# Fitting a nanobody to a helix and a sheet

A binder that buries a charged group must compensate it for the water it loses, while a nonpolar group needs a close-fitting neighbour. This site on a bacterial DUF503 domain-containing protein poses both problems, mixing acidic, polar and hydrophobic side chains across a helix and a β-sheet.

Target: MQVVACRITLHLADNHTLKGKRQVVQALTARLRNRFNVSVAEVDSHDLWQTATLGLAVVAPDGAQAQRTIEQVVHFIEDSVRGEGEVVDFQTEYMPGVL

Starting nanobody: EVQLVESGGGLVQPGGSLRLSCAASGRTFGLYSMAWFRQAPGQEREFVAGITMTGRTILYADSVRGRFTNSRDNSKNTLYLQMNSLRAEDTAVYYCAASNYFNKRGFRSTEELNYWGQGTLVTVSS

The two are predicted to dock like this:
């Protein structure tokens, strides 16, 4: 069993309100949960209008499957925000010692 | 842990082309952002190019922009650097590097890269 965590930071250049950011984040996280077997939430930058920081985790039977899911998730996020924003940083980590 | 091995270095004439490869093994290649750095004798390692895990964001040093193309093939666990219009100042040992972290601004420093290859020598000379 493999668990992989990912922290993703988005820059939303055309967003100028906190309400607008929350709508983008809520729509994106709902689509992620619907399309992928992942846990996802906004985990930082809550008070910033143009920065959204998402945390997500995937569980898979092995590392190759976990990688495929994370690649698909990051690709989906990049496509979903194209024209409105961009992925500006991310970090991945294998979570050792899980049950 | 990921192990990185560069290849494709050699002697080339000014204006020529060379393609470097970086083969990755160990942990899954597709979770890492990758970079090329180079080091001329007596100089610090300098950033050449970077690429995100998906390959959709690609960064270049100003000195190589328009001449070098950075790419990756996750199905083959390989990073590539196509170097065109080579100049004498491109002579260096080229290093492949990887990180589980990416930041568009900070990825250009050696502190952001966790894994390094042994290097491959590129010599641009008549």
């Amino acid at each position: 069993m493999q668990v992989v965590a990912c922290r993703i930071t988005l820059h939303l250049a055309d967003n100028h309100t906190l309400k607008g950011k929350r709508q983008v984040v809520q729509a994106l996280t709902a689509r992620l949960r619907n399309r992928f077997n992942v846990s996802v939430a906004e985990v930082d930058s809550h008070d910033l209008w143009q920065t959204a920081t998402l945390g997500l985790a995937v569980v898979a039977p092995d590392g190759a499957q976990a990688q495929r899911t994370i690649e698909q998730v990051v690709h989906f996020i990049e496509d979903s925000v194209r024209g409105e924003g961009e992925v500006v940083d991310f970090q991945t980590e294998y979570m050792p010692g899980v049950l | 842990e990921v192990q990185l091995v560069e290849s494709g270095g050699g002697l080339v004439q000014p204006g020529g082309s060379l393609r470097l490869s970086c083969a990755a093994s160990g942990r899954t290649f597709g979770l890492y952002s990758m970079a090329w750095f180079r080091q001329a004798p007596g100089q610090e390692r300098e950033f050449v190019a970077g690429i995100t895990m998906t390959g959709r964001t690609i960064l270049y040093a100003d000195s190589v922009r328009g001449r070098f193309t950075n790419s990756r093939d996750n199905s083959k666990n390989t990073l590539y650097l196509q170097m065109n219009s080579l100049r004498a100042e491109d002579t260096a040992v080229y290093y492949c590097a990887a990180s589980n972290y990416f930041n568009k601004r900070g990825f250009r420093s050696t502190e952001e890269l966790n894994y390094w290859g042994q290097g491959t020598l590129v010599t641009v000379s008549s």

Nothing here comes from a binding experiment; every structure and effect is predicted. Numbering runs sequentially along each chain, without antibody conventions. Mutations always belong to the nanobody, and each design is built on and compared with the best design so far.

## 1. Could Leu31→Gln, Ser33→Pro and Thr52→Val damage binding?

Leu31, in CDR1, packs against the target's Val4, Gln67, Ile70 and Tyr94. Thr52, in CDR2, rests on target Phe90, which Ser33 grazes.

Prediction: Yes, binding worsens, and no reliable pose emerges. Glutamine may suit leucine's largely nonpolar surroundings poorly, and proline may strain the backbone.

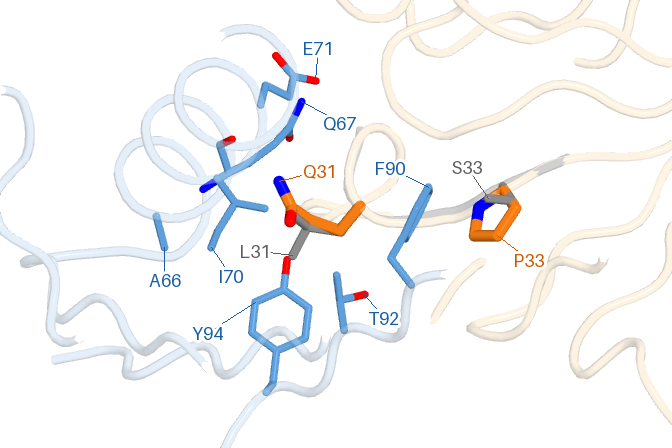
Leu31→Gln and Ser33→Pro overlaid on the earlier pose near target Ile70, Phe90 and Tyr94, with old side chains gray, new ones orange and target residues blue. These views use one predicted model apiece and draw its polar contacts as dashes; the discussion ignores those that don't recur across predictions.

## 2. Any benefit from Asn100→Lys and Asn103→Val?

In CDR3, Asn100 hydrogen-bonds to the target's Thr92 backbone through both its backbone and its side chain. Asn103 brushes target Val88 and Asp89.

Prediction: None; the pair is a liability, leaving the pose uncertain. Lysine probably cannot reproduce the bond made by asparagine's short amide.

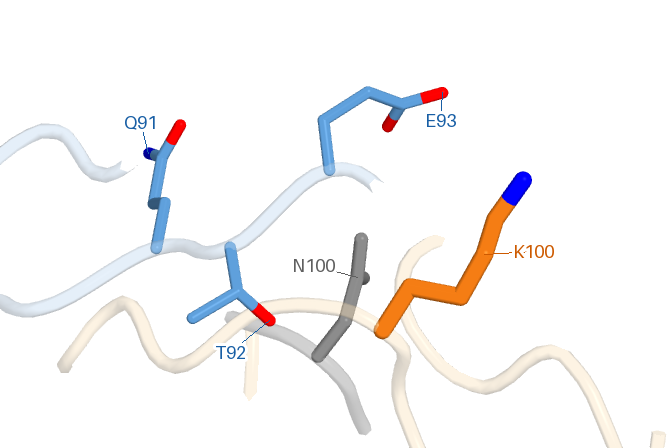
Asn100→Lys beside target Gln91, Thr92 and Glu93.

## 3. Do Gly30→Val, Leu31→Arg and Phe102→Leu enhance or reduce affinity?

Gly30 skims the target's Gln67 and Glu71, next to the well-packed Leu31. Phe102 lies against target Phe90, and their backbones hydrogen-bond.

Prediction: They reduce it, and the complex cannot be placed confidently. Putting a charge at 31 or losing the ring at 102 could each be costly.

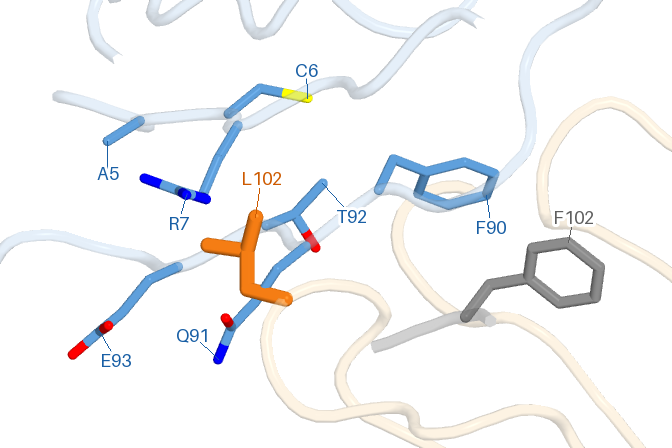
Phe102→Leu overlaid on the earlier pose near target Phe90 and Thr92.

## 4. Should we worry about Thr28→Gln, Leu31→Tyr and Asn100→Tyr?

Thr28 touches the target's Gln67 and hydrogen-bonds to its Tyr94. Leu31 and Asn100 both bond to target Thr92.

Prediction: Yes, binding weakens, with no dependable pose. Two bulky rings may crowd this end of the strand.

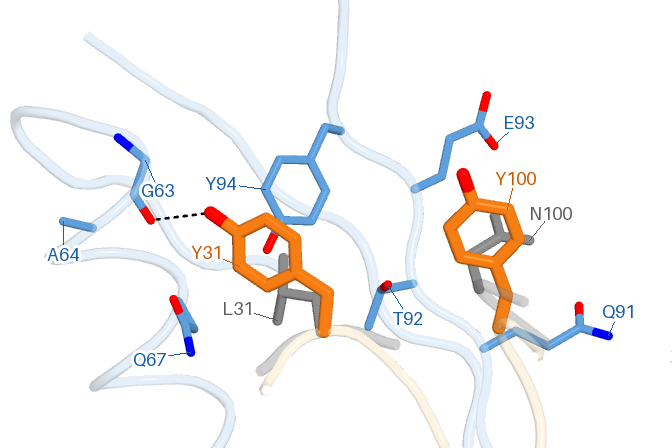
Leu31→Tyr and Asn100→Tyr near target Gln67, Thr92 and Tyr94.

## 5. Is anything gained from Phe29→Tyr, Leu31→Asn and Tyr101→Phe?

Phe29 has only a glancing contact with the target's Gln67, which Leu31 packs against. Tyr101 rests on target Gln91.

Prediction: No, binding suffers and the pose is unresolved. Asparagine may give up leucine's nonpolar packing, though moving a hydroxyl from 101 to 29 could also matter.

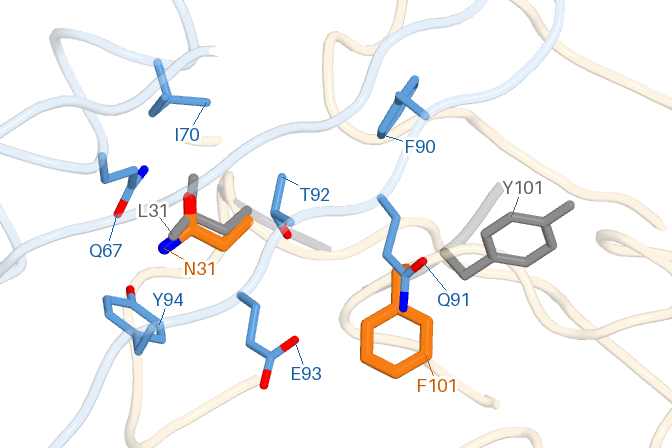
Leu31→Asn and Tyr101→Phe overlaid on the earlier pose near target Gln67, Gln91 and Tyr94.

## 6. Which way do Tyr101→His and Asn103→Pro move affinity?

Tyr101 covers the target's Gln91, while Asn103 sits loosely beside its Val88 and Asp89.

Prediction: Down, with no trustworthy pose. Proline restricts the backbone and may distort the stretch of CDR3 that pairs with the target strand.

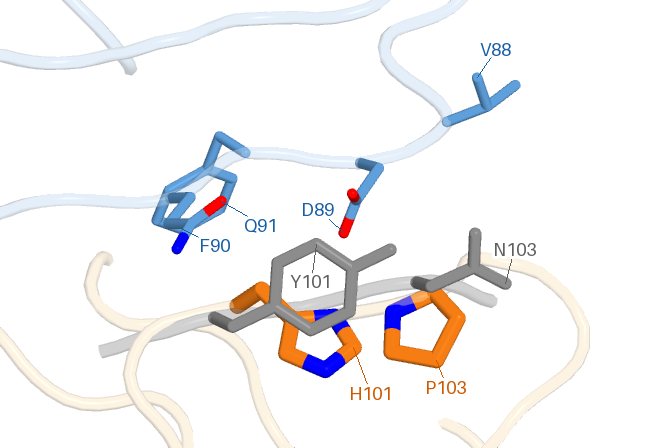
Tyr101→His and Asn103→Pro along target Val88 to Gln91.

## 7. Could Arg56→Ile, Thr57→Trp and Phe107→Tyr damage binding?

Arg56, in CDR2, hydrogen-bonds to the target's His75 and forms salt bridges with its Glu78 and Asp79, but lies near its positively charged Arg82. Neither Thr57 nor Phe107 makes steady contact.

Prediction: No, binding improves greatly, and all three mutations carry forward.

Ile56 packs on target Glu71 and His75. Trp57 spans helix and sheet, touching target Val74, Glu78, Val87 and Phe90, while Tyr107 stays off the target. The binder's Lys104 gains a salt bridge to target Glu78, although Leu31 leaves target Val4 and Ile70. Covering hydrophobic surface and relieving charge repulsion plausibly outweigh the lost contacts, but no mutation is tested alone.

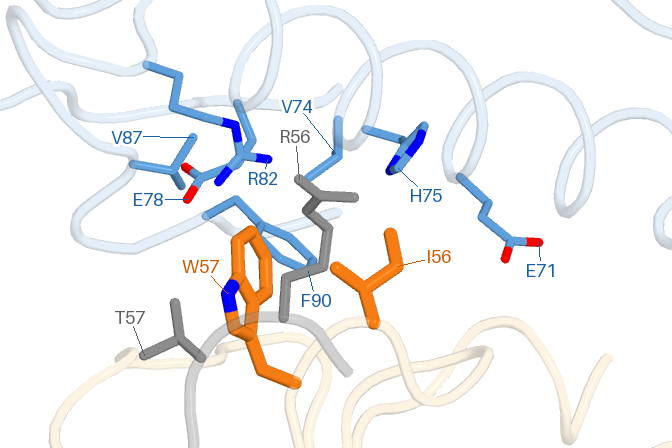
Arg56→Ile and Thr57→Trp among target Val74, His75, Glu78 and Phe90.

## 8. Any benefit from Tyr32→Leu, Tyr101→Gln and Phe102→Tyr?

Tyr32 grazes the target's Tyr94. Tyr101 now hydrogen-bonds to target Asp89 as well as covering Gln91, and Phe102 still meets target Phe90.

Prediction: None; binding is far worse and the pose uncertain. Glutamine lacks tyrosine's flat packing face, and a hydroxyl at 102 may be hard to bury.

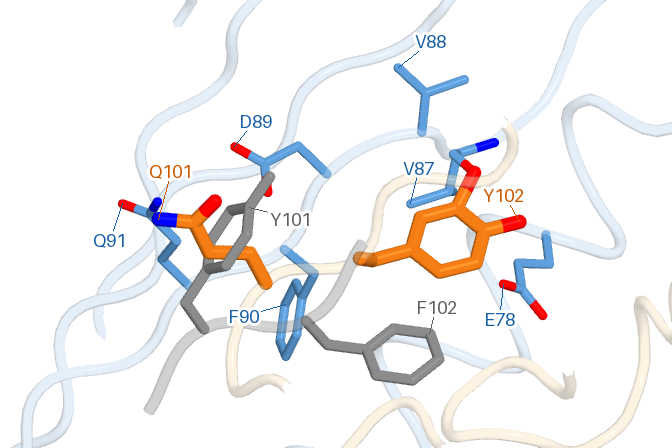
Phe102→Tyr and Tyr101→Gln near target Asp89, Phe90 and Gln91.

## 9. Do Ile56→Gly, Asn100→His and Tyr101→Leu enhance or reduce affinity?

Ile56 leans on the target helix at Glu71 and His75. Asn100 and Tyr101 hold the target strand at Thr92, Gln91 and Asp89.

Prediction: They reduce it sharply, leaving no credible pose. Glycine has no side chain to pack and leucine has no hydroxyl, so both halves of the interface may loosen.

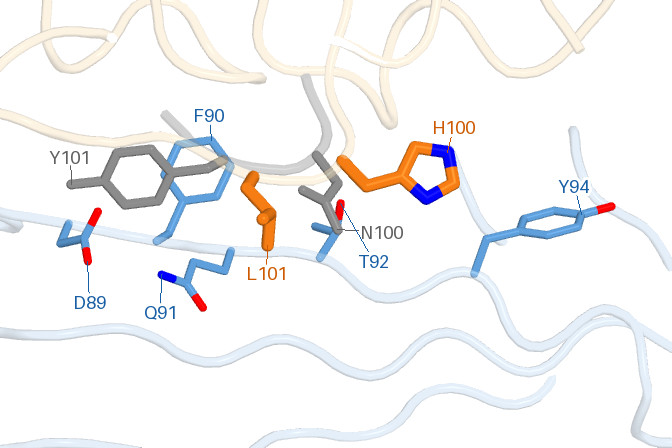
Asn100→His and Tyr101→Leu near target Asp89, Gln91 and Thr92.

## 10. Should we worry about Thr54→Gly, Asn100→Leu and Phe102→Leu?

Thr54 packs on the target's Gln67 and Glu71, hydrogen-bonding to the latter. Asn100 and Phe102 pair with target Thr92 and Phe90.

Prediction: Yes, binding falls steeply, without a reliable pose. Leucine resembles asparagine in size but its side chain cannot hydrogen-bond; losing that ability at both 54 and 100 may leave polar groups unpaired.

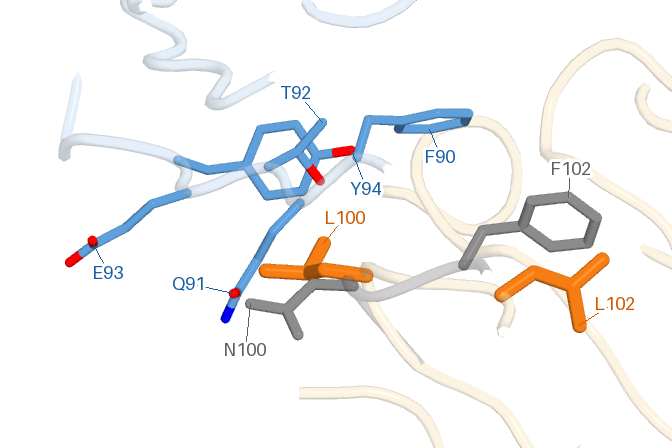
Asn100→Leu and Phe102→Leu overlaid on the earlier pose near target Phe90 and Thr92.

## 11. Is anything gained from Thr54→Leu, Tyr101→Asp and Phe102→Leu?

Thr54 bonds to the target's Glu71 and Tyr101 to its Asp89, while Phe102 packs on its Phe90.

Prediction: No, there is a large loss and no settled pose. Aspartate would probably repel target Asp89, and the two leucines sacrifice a hydroxyl and a ring.

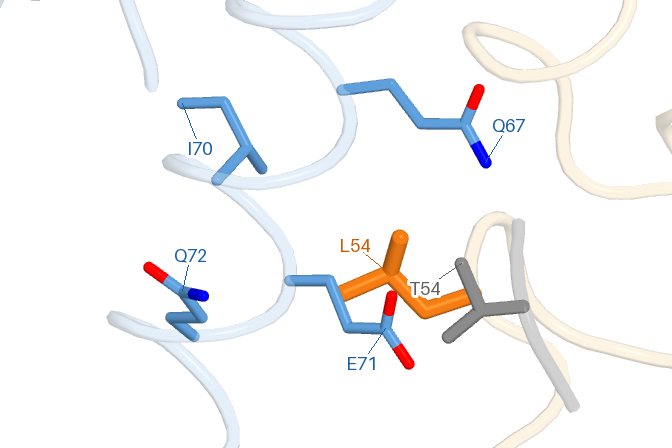
Thr54→Leu overlaid on the earlier pose near target Gln67 and Glu71.

## 12. Which way do Leu31→Thr, Met53→Gln and Tyr101→His move affinity?

Leu31 touches the target's Gln67 and Tyr94, Met53 its Ile70 and Phe90, and Tyr101 its Asp89 and Gln91.

Prediction: Down, although the complex still has a defined pose.

His101 preserves tyrosine's contacts, and Thr31 keeps only the packing on target Tyr94. Gln53 leaves its hydrophobic partners for target Gln67 and a backbone hydrogen bond to Glu71. Reduced nonpolar burial at 31 and 53 may explain the decline.

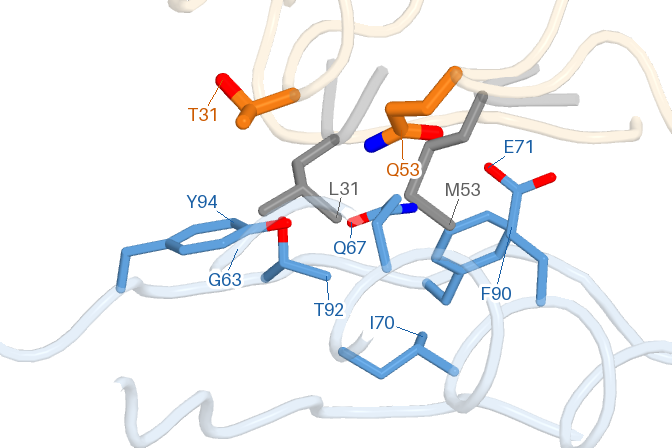
Met53→Gln and Leu31→Thr near target Gln67, Glu71 and Tyr94.

## 13. Could Leu31→Met, Met53→Trp and Tyr101→Gln damage binding?

Leu31 sits against the target's Gln67 and Tyr94, Met53 against its Ile70 and Phe90, and Tyr101 against its Asp89 and Gln91.

Prediction: Yes, severely, and the pose becomes doubtful. Tryptophan may be too large at 53, and Gln101 also appears in the much weaker design 8.

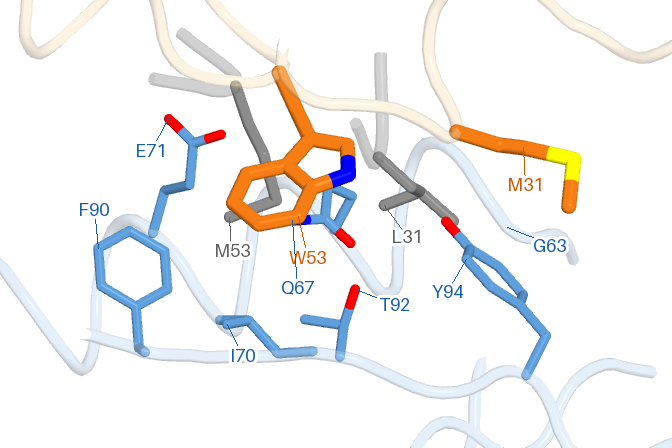
Met53→Trp and Leu31→Met near target Ile70, Phe90 and Tyr94.

## 14. Any benefit from Ile56→Gln, Asn100→Ser and Lys104→Leu?

Ile56 packs on the target helix and Asn100 bonds to target Thr92. Lys104 forms salt bridges with target Glu78 and Glu86, plus a backbone bond to Val88.

Prediction: None; they are a major liability, with no convincing pose. Leucine cannot pair with the glutamates, and serine may be too short to replace asparagine.

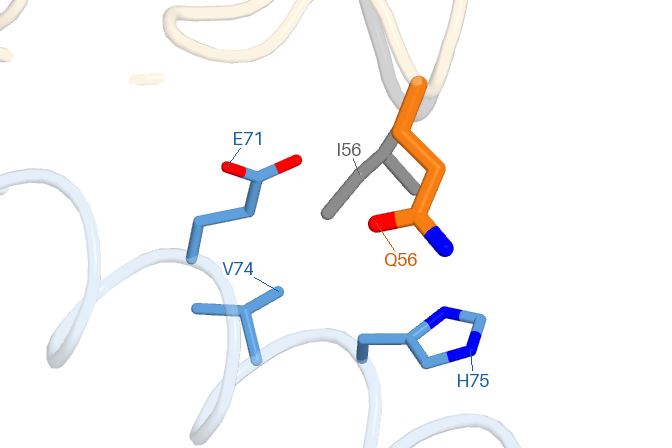
Ile56→Gln overlaid on the earlier pose near target Glu71, Val74 and His75.

## 15. Do Tyr32→Arg, Thr54→Val and Tyr101→Ile enhance or reduce affinity?

Tyr32 lightly touches the target's Tyr94. Thr54 and Tyr101 hydrogen-bond to target Glu71 and Asp89, respectively.

Prediction: They reduce it greatly, and the pose is uncertain. Valine keeps threonine's shape without its hydroxyl, and isoleucine lacks one too, so two target carboxylates may lose partners.

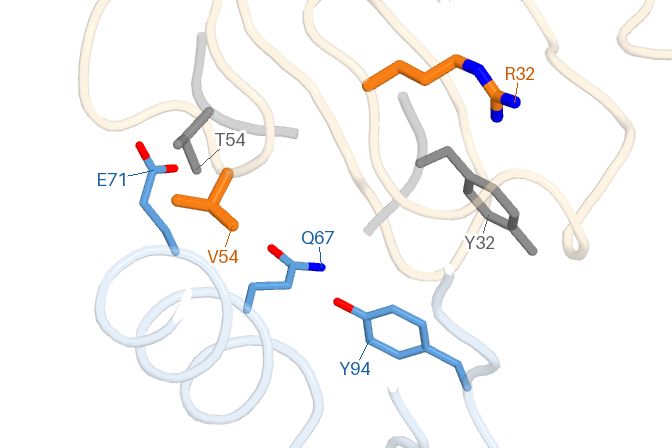
Thr54→Val and Tyr32→Arg near target Gln67, Glu71 and Tyr94.

## 16. Should we worry about Gly30→Leu and Lys104→Trp?

Gly30 skims the target's Gln67, while Lys104 pairs with its Glu78 and Glu86.

Prediction: Yes, binding is much weaker, with no dependable pose. As in design 14, removing a positive charge from this acidic patch is a likely cause.

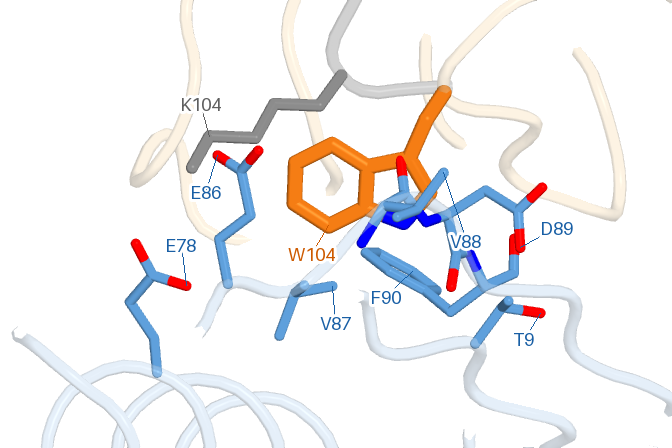
Lys104→Trp overlaid on the earlier pose near target Glu78, Glu86 and Val88.

## 17. Is anything gained from Gly30→Tyr, Leu31→Ile and Trp57→Phe?

Gly30 brushes the target's Gln67, and Leu31 packs on its Gln67 and Tyr94. Trp57 covers target Val74, Glu78, Val87 and Phe90.

Prediction: Yes, binding improves, and all three mutations are kept.

Tyr30 reaches target Ala64, Ile31 stays on Tyr94, and Phe57 packs on Val74 and His75. The binder's Met53 shifts from target Ile70 toward Ala64 and Arg68, and its Thr52 meets target Glu71. The loops may sit better along the helix, though the contacts single out no one mutation.

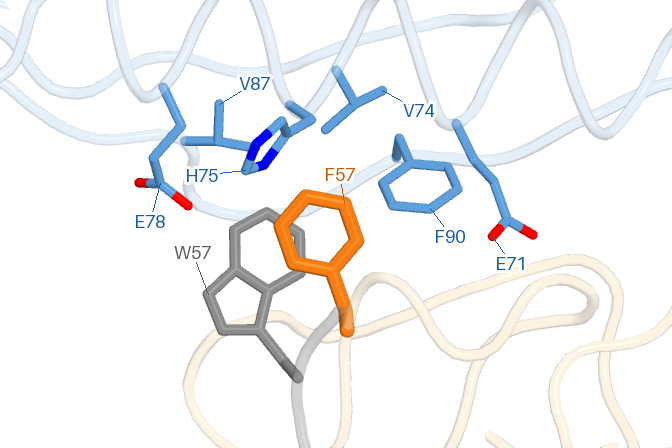
Trp57→Phe near target Val74, His75 and Phe90.

## 18. Which way do Met53→Phe and Lys104→Arg move affinity?

Met53 now packs on the target's Ala64, Gln67 and Arg68, with a backbone bond to Glu71. Lys104 pairs with target Glu78 and lies against Val87 and Val88.

Prediction: Up, and this becomes the best design so far.

Phe53 keeps methionine's contacts except target Arg68. Arg104 retains the salt bridge, both valine contacts and the backbone bond to target Val88. Such similar contacts do not explain the gain, though a rigid ring and a broader charged group might fit more snugly.

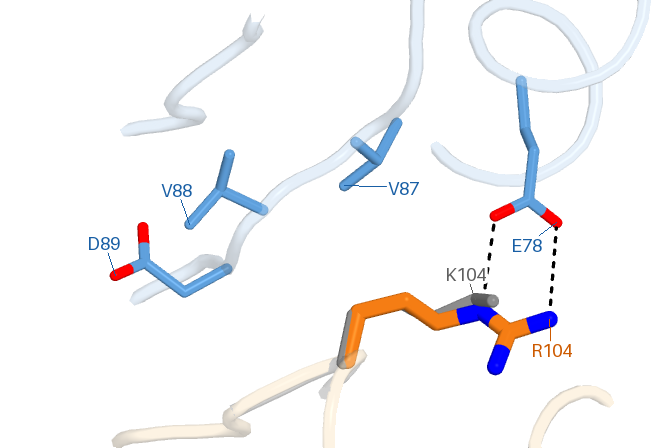
Lys104→Arg near target Glu78, Val87 and Val88.

## 19. Could Phe53→Met, Asn100→Tyr and Arg105→Phe damage binding?

Phe53 rests on the target's Ala64 and Gln67, and Asn100 hydrogen-bonds to its Thr92 and Glu93. Arg105 forms a salt bridge with target Glu86 and packs on Val88.

Prediction: Yes, greatly, and no reliable pose remains. Methionine works at 53 in design 17, so the lost amide at 100 and charge at 105 are likelier causes.

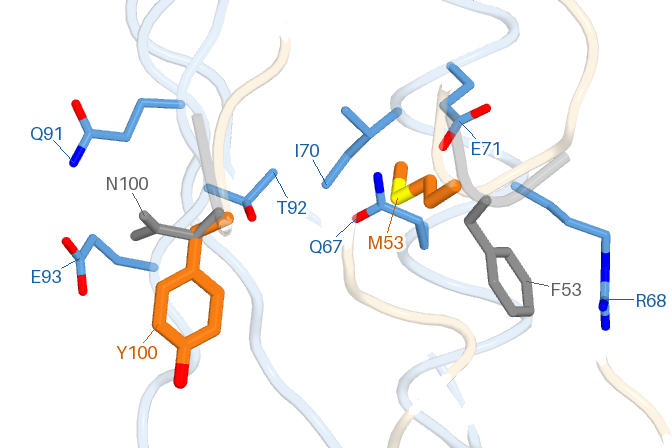
Asn100→Tyr and Phe53→Met overlaid on the earlier pose near target Gln67, Glu71 and Thr92.

## What this target wants from a binder

Design 18 is the best overall, with a confidently modelled interface and predicted binding far better than the start. It carries Gly30→Tyr, Leu31→Ile, Met53→Phe, Arg56→Ile, Thr57→Phe, Lys104→Arg and Phe107→Tyr.

Final nanobody: EVQLVESGGGLVQPGGSLRLSCAASGRTFYIYSMAWFRQAPGQEREFVAGITFTGIFILYADSVRGRFTNSRDNSKNTLYLQMNSLRAEDTAVYYCAASNYFNRRGYRSTEELNYWGQGTLVTVSS

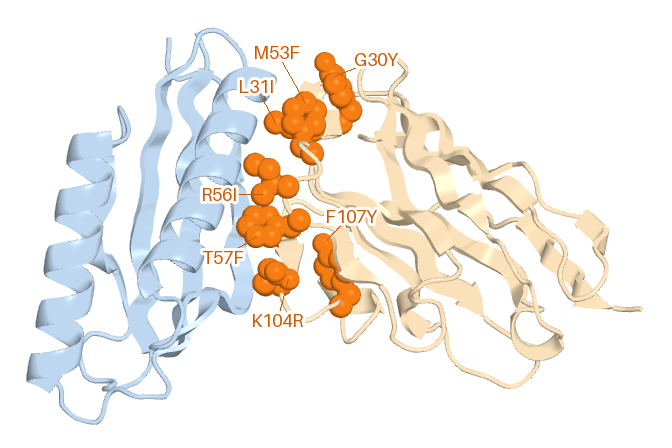
The final complex, with the target pale blue, the binder pale orange and side chains that differ from the start as orange spheres.

Along the target helix, the predictions favor a CDR2 that combines packing with hydrogen bonds. The binder's Thr52 and Thr54 offer hydroxyls to target Glu71, flanked by hydrophobic Phe53 and Ile56. An aromatic ring at 57 covers target Val74, His75 and Phe90. CDR1 is less prominent in the final interface, but the favored designs keep leucine or isoleucine at 31.

Along the sheet, they favor a CDR3 whose backbone at 100, 102 and 104 pairs with target Thr92, Phe90 and Val88. Its side chains supply a short amide at 100, a hydrogen-bonding ring at 101 for target Asp89, phenylalanine at 102 for target Phe90, and positive charges at 104 and 105 for target Glu78 and Glu86.

Because mutations always come in groups, these preferences are inferences. The predictions argue against replacing Asn100 or Phe102, removing the hydroxyl at 54, putting an acid at 101 or proline at 103, and neutralizing 104 or 105.